The target was a ubiquitin carboxyl-terminal hydrolase from the sea hare Aplysia californica. The site was a largely hydrophobic set of beta strands with their neighboring loops and helices, and the binder was a 125-residue nanobody.

Target sequence: MASEQRWIPLESNPKVLNKYVHNLGMDAGWNFVDVFGLDPELLAMVPRPAAALVLLFPDDKETVNQLIGEYQSDYPDSLYYTKQTIGNACGTVAIVHALANNENVIPFDAAKHFKTFLEKTKPLNPEERAKHLEQDNLMGAAHGDCAQEGDTQAPSQDEHVKSHFVALVHCNGTLYELDGRKEAPVVHGTTSADTFLEDAAEVVKKFMARDPEI

Starting nanobody: QVQLQESGGGLVQPGSSLRLSCAASGFTFSDYAMHWVRQAPGKGPEWVSIIRAKDLSTNYATSVKGRFSISRDNPSKTLYLQMNSLRPEDSAVYYCARDLGGFKIIVGVPKGDYRGQGTQVTVSS

Folding the sequences together gives this model.
């Protein structure tokens, strides 16, 4: 009821996140911004095109992880999907999904690390991608940031609040939820570059409704 | 359906005061913490202030602390932002927002102009 400060301050802090992704090679003309609400007026604030949405939520109940949408095991090769291992930070996996599926929209500096990581891992399957990500020290900077702040800023020590991150992206007219803990990408219907933000917002509303403790 | 309508913006000189209002409908206003958010040209959205539902406690961004005051009137379902000692850097479109509970949303976008309506505050020297 009253707002609890259930913040996830790690990759959810746009200043920290943007420093990380720009150091990896994301063009300086792009960044991540907070979206403070799903009402049309608030979505209208967001610059377009919106390339990806990253949703952060407490992962302390089974109900918040019930599947909405449909698995697509035969997803197109153009969709970059990676699994999450125990050694990978959930925030890093979500950011990789957001960036890797927008190579045609977001410029990446070929002299910097993310482009090299993508070229190396594109021919690999999701499990192999996850192992490469786990072993990549430069990508692991986001993992260190996540471990350094998120787990320790929740109220108290005996609480088991664990944050999870998922990415929503669009690929060839389809809206995908990419979660490295799930068995496959999840389809949430059709979308377009022009409507992605609104379509993704409707999916987020469904996620919020799974456990309406708000 | 949820509706939030901002008003009270305008063109003012540095040092002036303005009071913004946000009329809410379509939900139980008194149950939600409420935020003010602003967006200036060329910048991403910036959180300004929160007022909580139960204890009415408040918090402010460092850039506005001591100058801005958030309040609410639950019977009229109205949120307010009193802005004193306005500076050119406070120029932005201002929006109110319901708190999202434990969810947080970030979006990858080109750096660029805001596109919403909100209520415009322009502080011009």
């Amino acid at each position: 009821m009253a707002s609890e400060q259930r913040w996830i301050p790690l990759e959810s802090n746009p200043k920290v996140l943007n420093k990380y992704v720009h150091n990896l090679g994301m063009d300086a003309g792009w960044n991540f911004v907070d979206v403070f609400g799903l009402d049309p007026e608030l979505l209208a604030m967001v610059p377009r095109p919106a390339a990806a949405l990253v949703l952060l939520f407490p992962d302390d109940k089974e109900t918040v992880n019930q599947l909405i949408g449909e698995y697509q095991s035969d997803y197109p090769d153009s969709l970059y999907y990676t699994k999450q291992t125990i050694g990978n930070a959930c925030g890093t996996v979500a950011i990789v999904h957001a960036l890797a599926n927008n190579e045609n929209v977001i410029p990446f500096d070929a002299a910097k690390h993310f482009k090299t990581f993508l070229e190396k891992t594109k021919p690999l399957n999701p499990e192999e991608r996850a192992k490469h990500l786990e072993q990549d020290n430069l990508m692991g900077a986001a993992h260190g940031d996540c471990a350094q702040e998120g787990d320790t800023q929740a109220p108290s020590q005996d609480e088991h609040v664990k944050s999870h991150f998922v990415a929503l992206v669009h690929c060839n007219g389809t809206l995908y939820e990419l979660d490295g803990r799930k068995e496959a990408p999840v389809v949430h219907g059709t979308t377009s570059a022009d409507t992605f933000l609104e379509d993704a917002a409707e999916v987020v509303k469904k996620f919020m409704a799974r456990d309406p403790e708000i | 359906q949820v509706q939030l309508q901002e008003s009270g913006g305008g063109l003012v000189q540095p040092g002036s005061s303005l009071r913004l209002s946000c009329a809410a409908s379509g939900f139980t206003f008194s149950d939600y913490a409420m935020h003010w958010v602003r967006q200036a040209p060329g910048k991403g959205p910036e959180w300004v202030s929160i007022i909580r539902a139960k204890d009415l406690s408040t918090n402010y961004a460092t850039s506005v602390k001591g100058r801005f005051s958030i309040s609410r009137d639950n019977p009229s379902k109205t949120l307010y932002l009193q802005m004193n000692s306005l500076r050119p850097e406070d120029s932005a479109v201002y929006y109110c927002a319901r708190d999202l509970g434990g969810f947080k949303i970030i979006v990858g976008v080109p750096k660029g102009d805001y596109r919403g309506q909100g209520t415009q505050v322009t502080v011009s020297s």

No experiments stand behind these structures or binding outcomes; all are predictions. Numbering runs sequentially along each chain, without an antibody scheme.

At the start, the nanobody's CDR3 loop ran along the target's strands, making backbone hydrogen bonds, while framework residues rested against the target's Phe36, Leu42 and Met45. Each mutant was built on the best design so far, called the baseline.

The first mutation changed CDR3 valine 109 to proline. The valine had touched the target's Val33, Pro47 and Ala50 and shared a backbone hydrogen bond with Asn31. Against the baseline, proline sharply lowered predicted affinity and was dropped. The mutant had no reliable pose, so its contacts could not explain the loss, though proline's rigid ring may suit this extended stretch poorly.

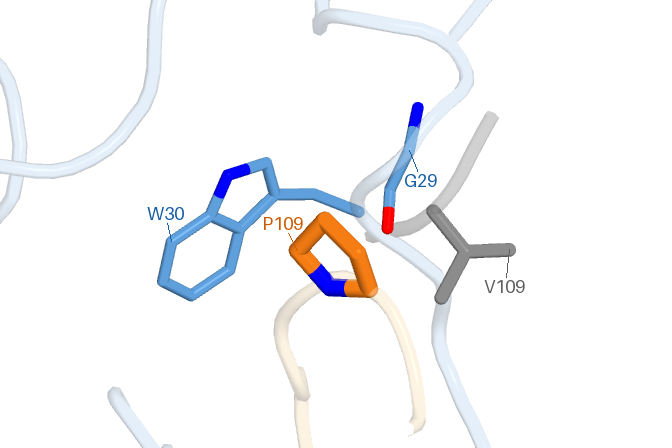
Valine 109 (gray) to proline (orange) with target Gly29 and Trp30 (blue), the old binder laid onto the new pose. These views use one predicted model apiece and draw its polar contacts as dashes; the discussion ignores those that don't recur across predictions.

Next, the same valine 109, with its hydrophobic contacts to the target's Val33, Pro47 and Ala50, went to isoleucine. Predicted binding moved upward, and this mutant became the baseline. Isoleucine kept the valine's contacts and also reached target Val46, suggesting that its extra carbon filled spare room. Elsewhere, binder Arg98 gained a salt bridge to target Asp39.

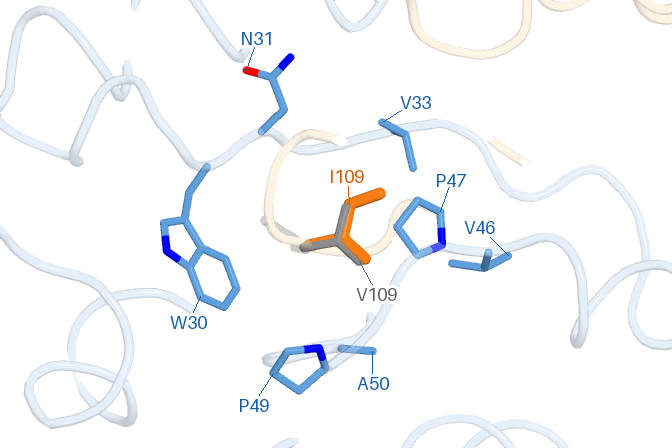
Valine 109 to isoleucine, with target Val33, Val46, Pro47 and Ala50.

Glycine 108 to leucine added a side chain where the binder had made only backbone hydrogen bonds, to target Ala51 and Ala52. The mutant's computed affinity was higher, and it became the baseline. Leucine preserved those bonds and nestled among the target's Met26, Trp30, Asn31, Phe32, Ala51 and Ile106. It probably filled a greasy pocket that glycine had left empty, outweighing a lost contact between binder Val107 and target Ala50.

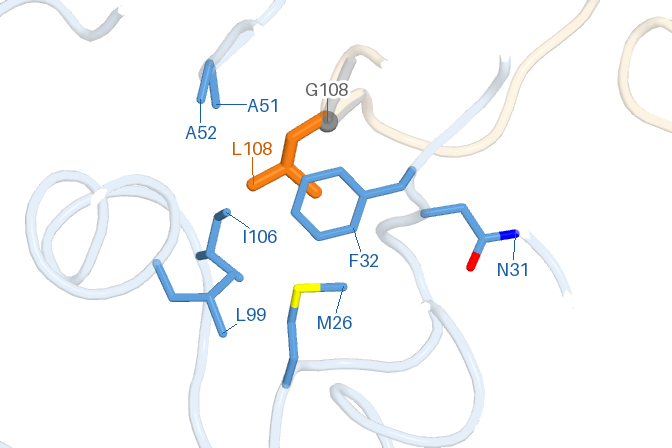
Glycine 108 to leucine, with target Met26, Phe32, Ala51 and Ile106.

Farther along CDR3 came lysine 111 to tryptophan. The lysine had lain against target Gly29 and Asn31 and hydrogen bonded to the backbone of Ala28 and Gly29. The mutation kept predicted affinity near baseline and was not adopted. Tryptophan made the same contacts, so its large ring apparently found nothing more to hold.

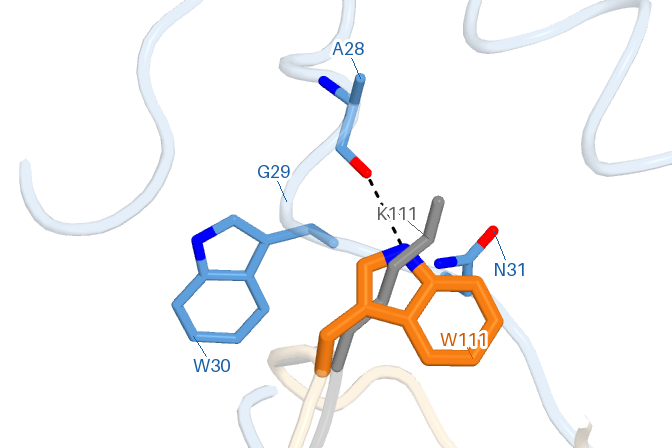
Lysine 111 to tryptophan, with target Ala28, Gly29, Trp30 and Asn31.

Phenylalanine 103 to tyrosine altered a CDR3 ring that sat among the target's Leu55, Phe57, Phe207, Met208 and Ile214. Modelled binding edged slightly upward, and the tyrosine joined the baseline. It traded packing against Phe207 for a hydrogen bond to that residue's backbone while keeping its other neighbors. The small gain plausibly came from adding a polar anchor without giving up the aromatic ring.

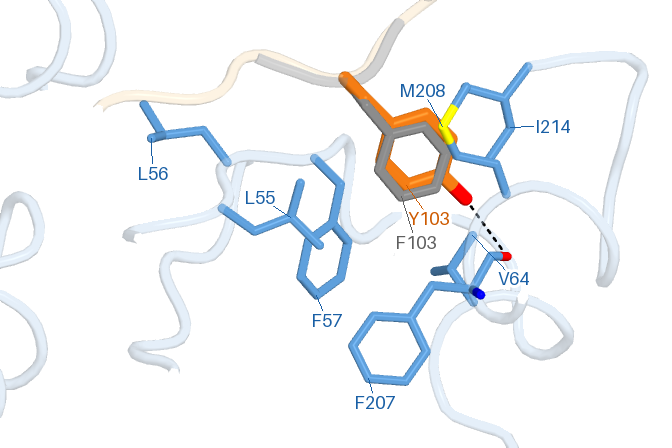
Phenylalanine 103 to tyrosine, with target Leu55, Phe57, Phe207 and Met208.

The baseline now carried Tyr103, Leu108 and Ile109. On it, aspartate 113 to leucine replaced a CDR3 residue that only grazed target Pro47. Expected affinity was slightly lower, so the aspartate stayed. Leucine merely brushed target Met45 and Pro47, while the binder lost its Arg98 salt bridge and Tyr103 hydrogen bond. A hydrophobic side chain probably had little to bury itself against here.

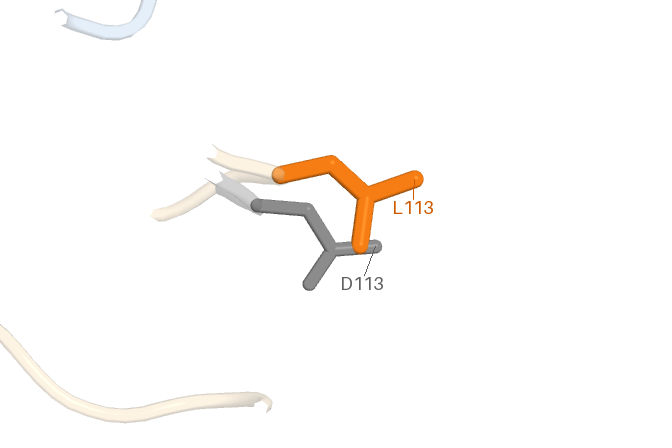
Aspartate 113 to leucine, with no target residue near enough to draw.

At the base of CDR3, alanine 97 to tyrosine enlarged a residue that touched target Phe36. This greatly lowered predicted affinity, and the baseline stood. Tyrosine still met Phe36, but binder Trp47 lost its contact with that ring and binder Tyr95 parted from target Leu42. The extra bulk likely disturbed the framework's fit against the target.

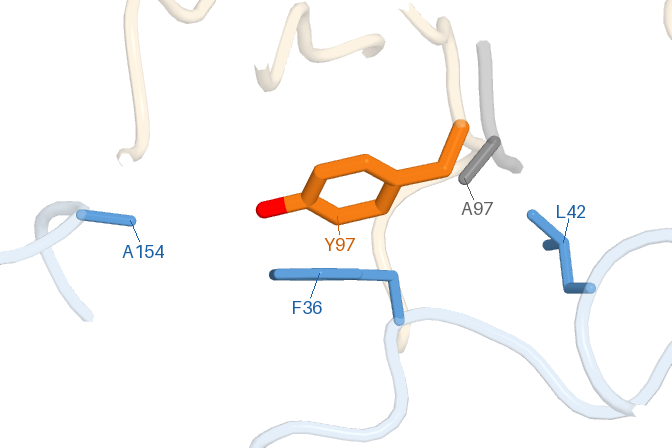
Alanine 97 to tyrosine, with target Phe36, Leu42 and Ala154.

Tyrosine 114 to arginine swapped out a CDR3 ring lying across target Met45, Val46 and Pro47. The direction of computed binding was downward, and tyrosine was retained. Of those neighbors, arginine touched only Met45, and the adjacent binder Arg115 lost its backbone hydrogen bond to that residue. A flexible, charged side chain was probably a poorer cover for this nonpolar patch.

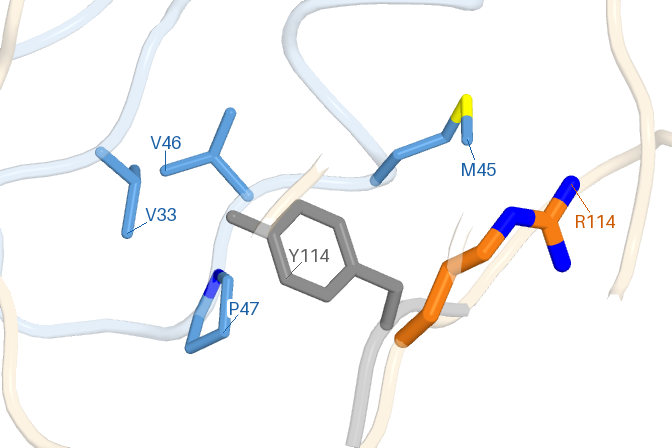
Tyrosine 114 to arginine, with target Val33, Met45, Val46 and Pro47.

Isoleucine 109 to valine restored the binder's original residue where isoleucine had touched target Val33, Val46, Pro47 and Ala50. Predicted affinity was lower than the baseline's, so isoleucine remained. Valine kept the backbone bond to target Asn31 but fell short of Val46, supporting the idea that the extra reach mattered.

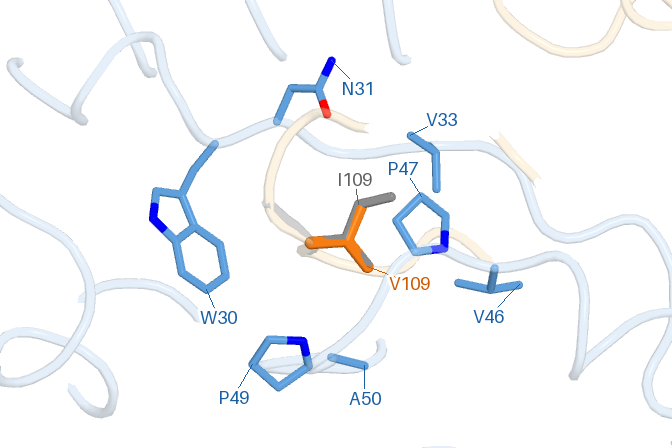
Isoleucine 109 to valine, with target Val33, Val46, Pro47 and Ala50.

Lysine 111 to phenylalanine revisited the binder position beside target Ala28, Gly29 and Asn31. It left modelled affinity about at baseline, and lysine stayed. Phenylalanine retained only the backbone hydrogen bond with Gly29. Since lysine, tryptophan and phenylalanine all made that bond and fared alike, the backbone seemed to matter more here than the side chain.

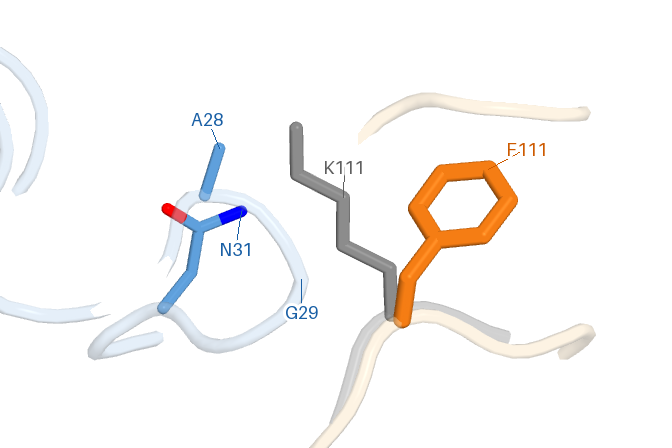
Lysine 111 to phenylalanine, with target Ala28, Gly29 and Asn31.

Isoleucine 109 to threonine introduced a hydroxyl where the binder met target Val33, Val46, Pro47 and Ala50. Predicted binding went down, and the mutation was set aside. Threonine hydrogen bonded to the backbone of Pro47 and still touched Val46, but lost Ala50. Reaching Val46 was evidently not enough, and the new bond probably could not repay the loss of hydrophobic bulk.

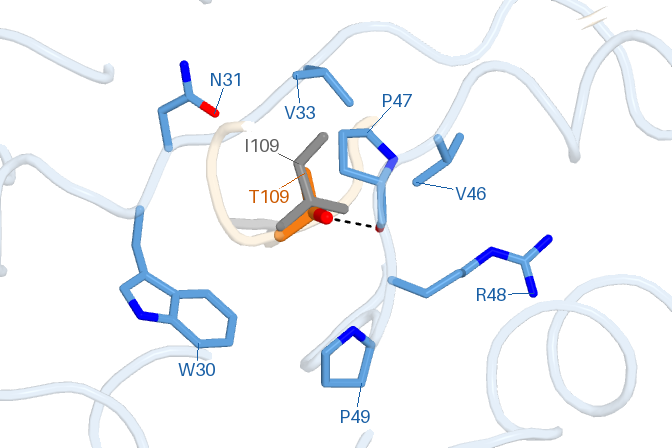
Isoleucine 109 to threonine, with target Asn31, Val33, Val46 and Pro47.

In the middle of CDR3, the binder's isoleucine 106 went to tyrosine. It had contacted target Phe32, Val33 and Val54, with a backbone hydrogen bond to Val54. The mutant's computed affinity was lower, leaving the baseline unchanged. Tyrosine kept that bond and Phe32, but exchanged packing on Val33 and Val54 for target Pro14, Leu17 and Asp34. Its rigid ring may have been too large to settle against the strands.

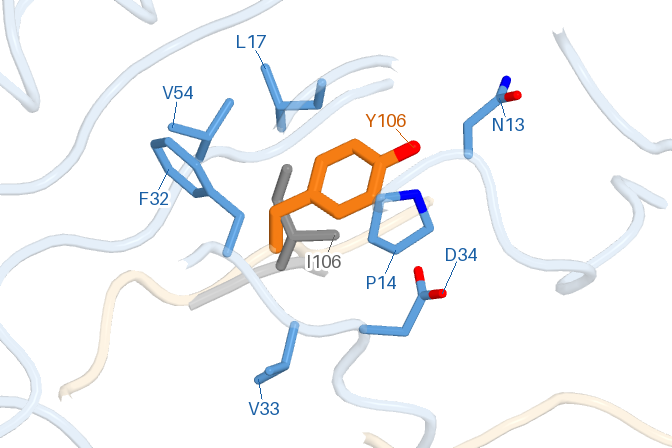
Isoleucine 106 to tyrosine, with target Pro14, Leu17, Phe32 and Asp34.

Leucine 108 to arginine changed the binder residue in the pocket lined by target Met26, Trp30 and Phe32. This lowered predicted affinity, and leucine was kept. Arginine held the backbone bonds, reached target Leu99 and hydrogen bonded to the backbone of Ala98, but lost Trp30 and Asn31. Placing a charge in such oily surroundings likely cost more than the new bond returned.

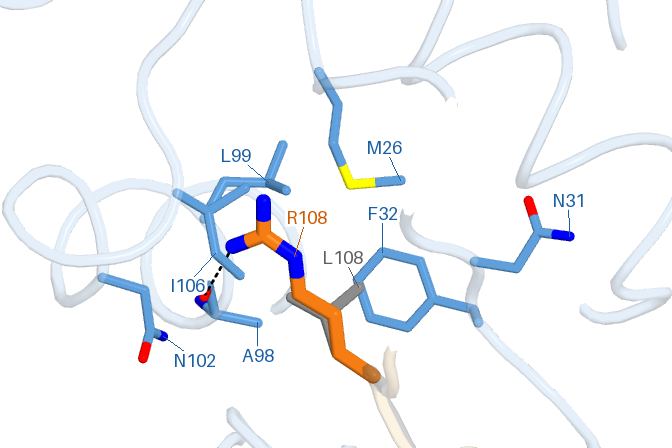
Leucine 108 to arginine, with target Met26, Phe32, Ala98 and Leu99.

Isoleucine 109 to proline replaced the binder residue that bonded to target Asn31 and touched Val33, Val46, Pro47 and Ala50. Expected binding shifted downward, and the baseline held. Unlike the earlier proline mutant, this one had an interpretable pose, which kept a backbone bond to Asn31 but lost Ala50. The binder's Arg98 salt bridge and Tyr103 hydrogen bond also disappeared, perhaps because proline constrained the loop's shape.

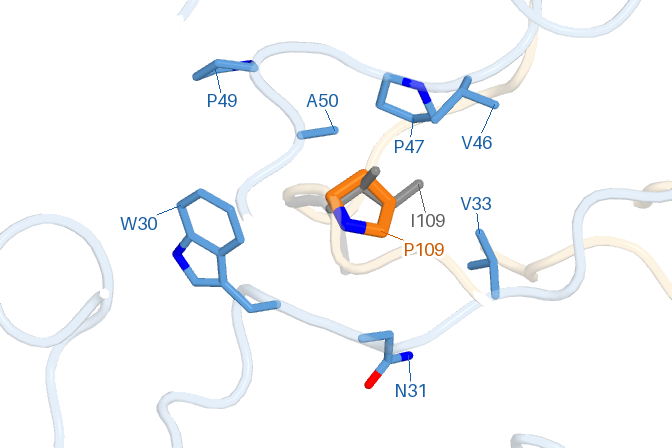
Isoleucine 109 to proline, with target Asn31, Val33, Val46 and Pro47.

Isoleucine 106 to methionine put an unbranched side chain where the binder rested on target Phe32, Val33 and Val54. Predicted affinity was about the same, so isoleucine stayed. Methionine kept Val33 and the backbone bond to Val54, while trading packing on Phe32 and Val54 for target Ser12, Pro14 and Leu17. Its flexibility may have allowed an even exchange that tyrosine could not manage.

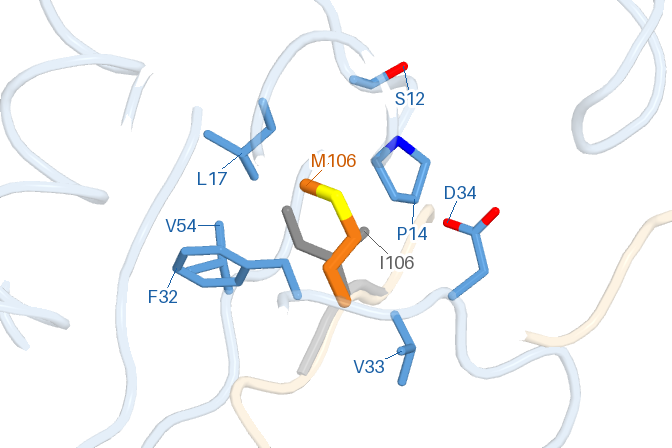
Isoleucine 106 to methionine, with target Ser12, Pro14, Leu17 and Val33.

The best design combined valine 109 to isoleucine, glycine 108 to leucine and phenylalanine 103 to tyrosine, and was predicted to bind far better than the starting nanobody.

Final sequence: QVQLQESGGGLVQPGSSLRLSCAASGFTFSDYAMHWVRQAPGKGPEWVSIIRAKDLSTNYATSVKGRFSISRDNPSKTLYLQMNSLRPEDSAVYYCARDLGGYKIIVLIPKGDYRGQGTQVTVSS

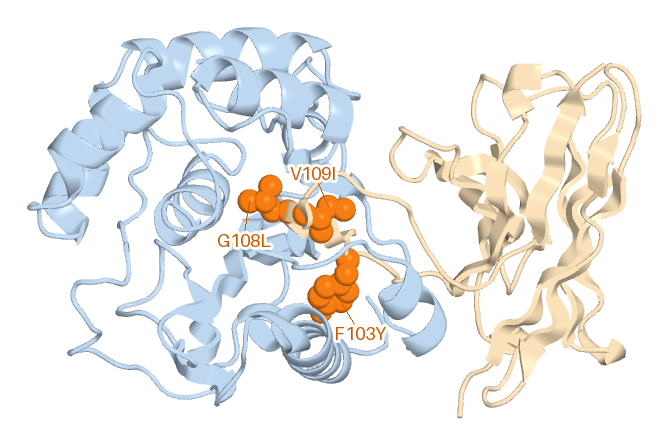
The final complex, with the target pale blue, the binder pale orange and the mutated side chains as orange spheres.

For this target, the predictions favored a CDR3 that paired its backbone with the target from Lys104 through Ile109 and filled the neighboring hollows with hydrophobic side chains. Leucine suited binder position 108, isoleucine suited 109, and tyrosine had a slight edge at 103. Position 106 accepted isoleucine or methionine, while 111 was indifferent to the substitutions tried. The best model also held salt bridges from binder Lys104 and Arg98 to target Asp34 and Asp39, though neither was tested directly.

Around that core, the predictions favored a small alanine at binder position 97, beside target Phe36, and a tyrosine at 114, over target Met45 to Pro47. They argued against proline or a smaller side chain at 109, arginine at 108 or 114, tyrosine at 97 or 106 and, mildly, leucine at 113. Added bulk seemed to help only where the target had room to enclose it.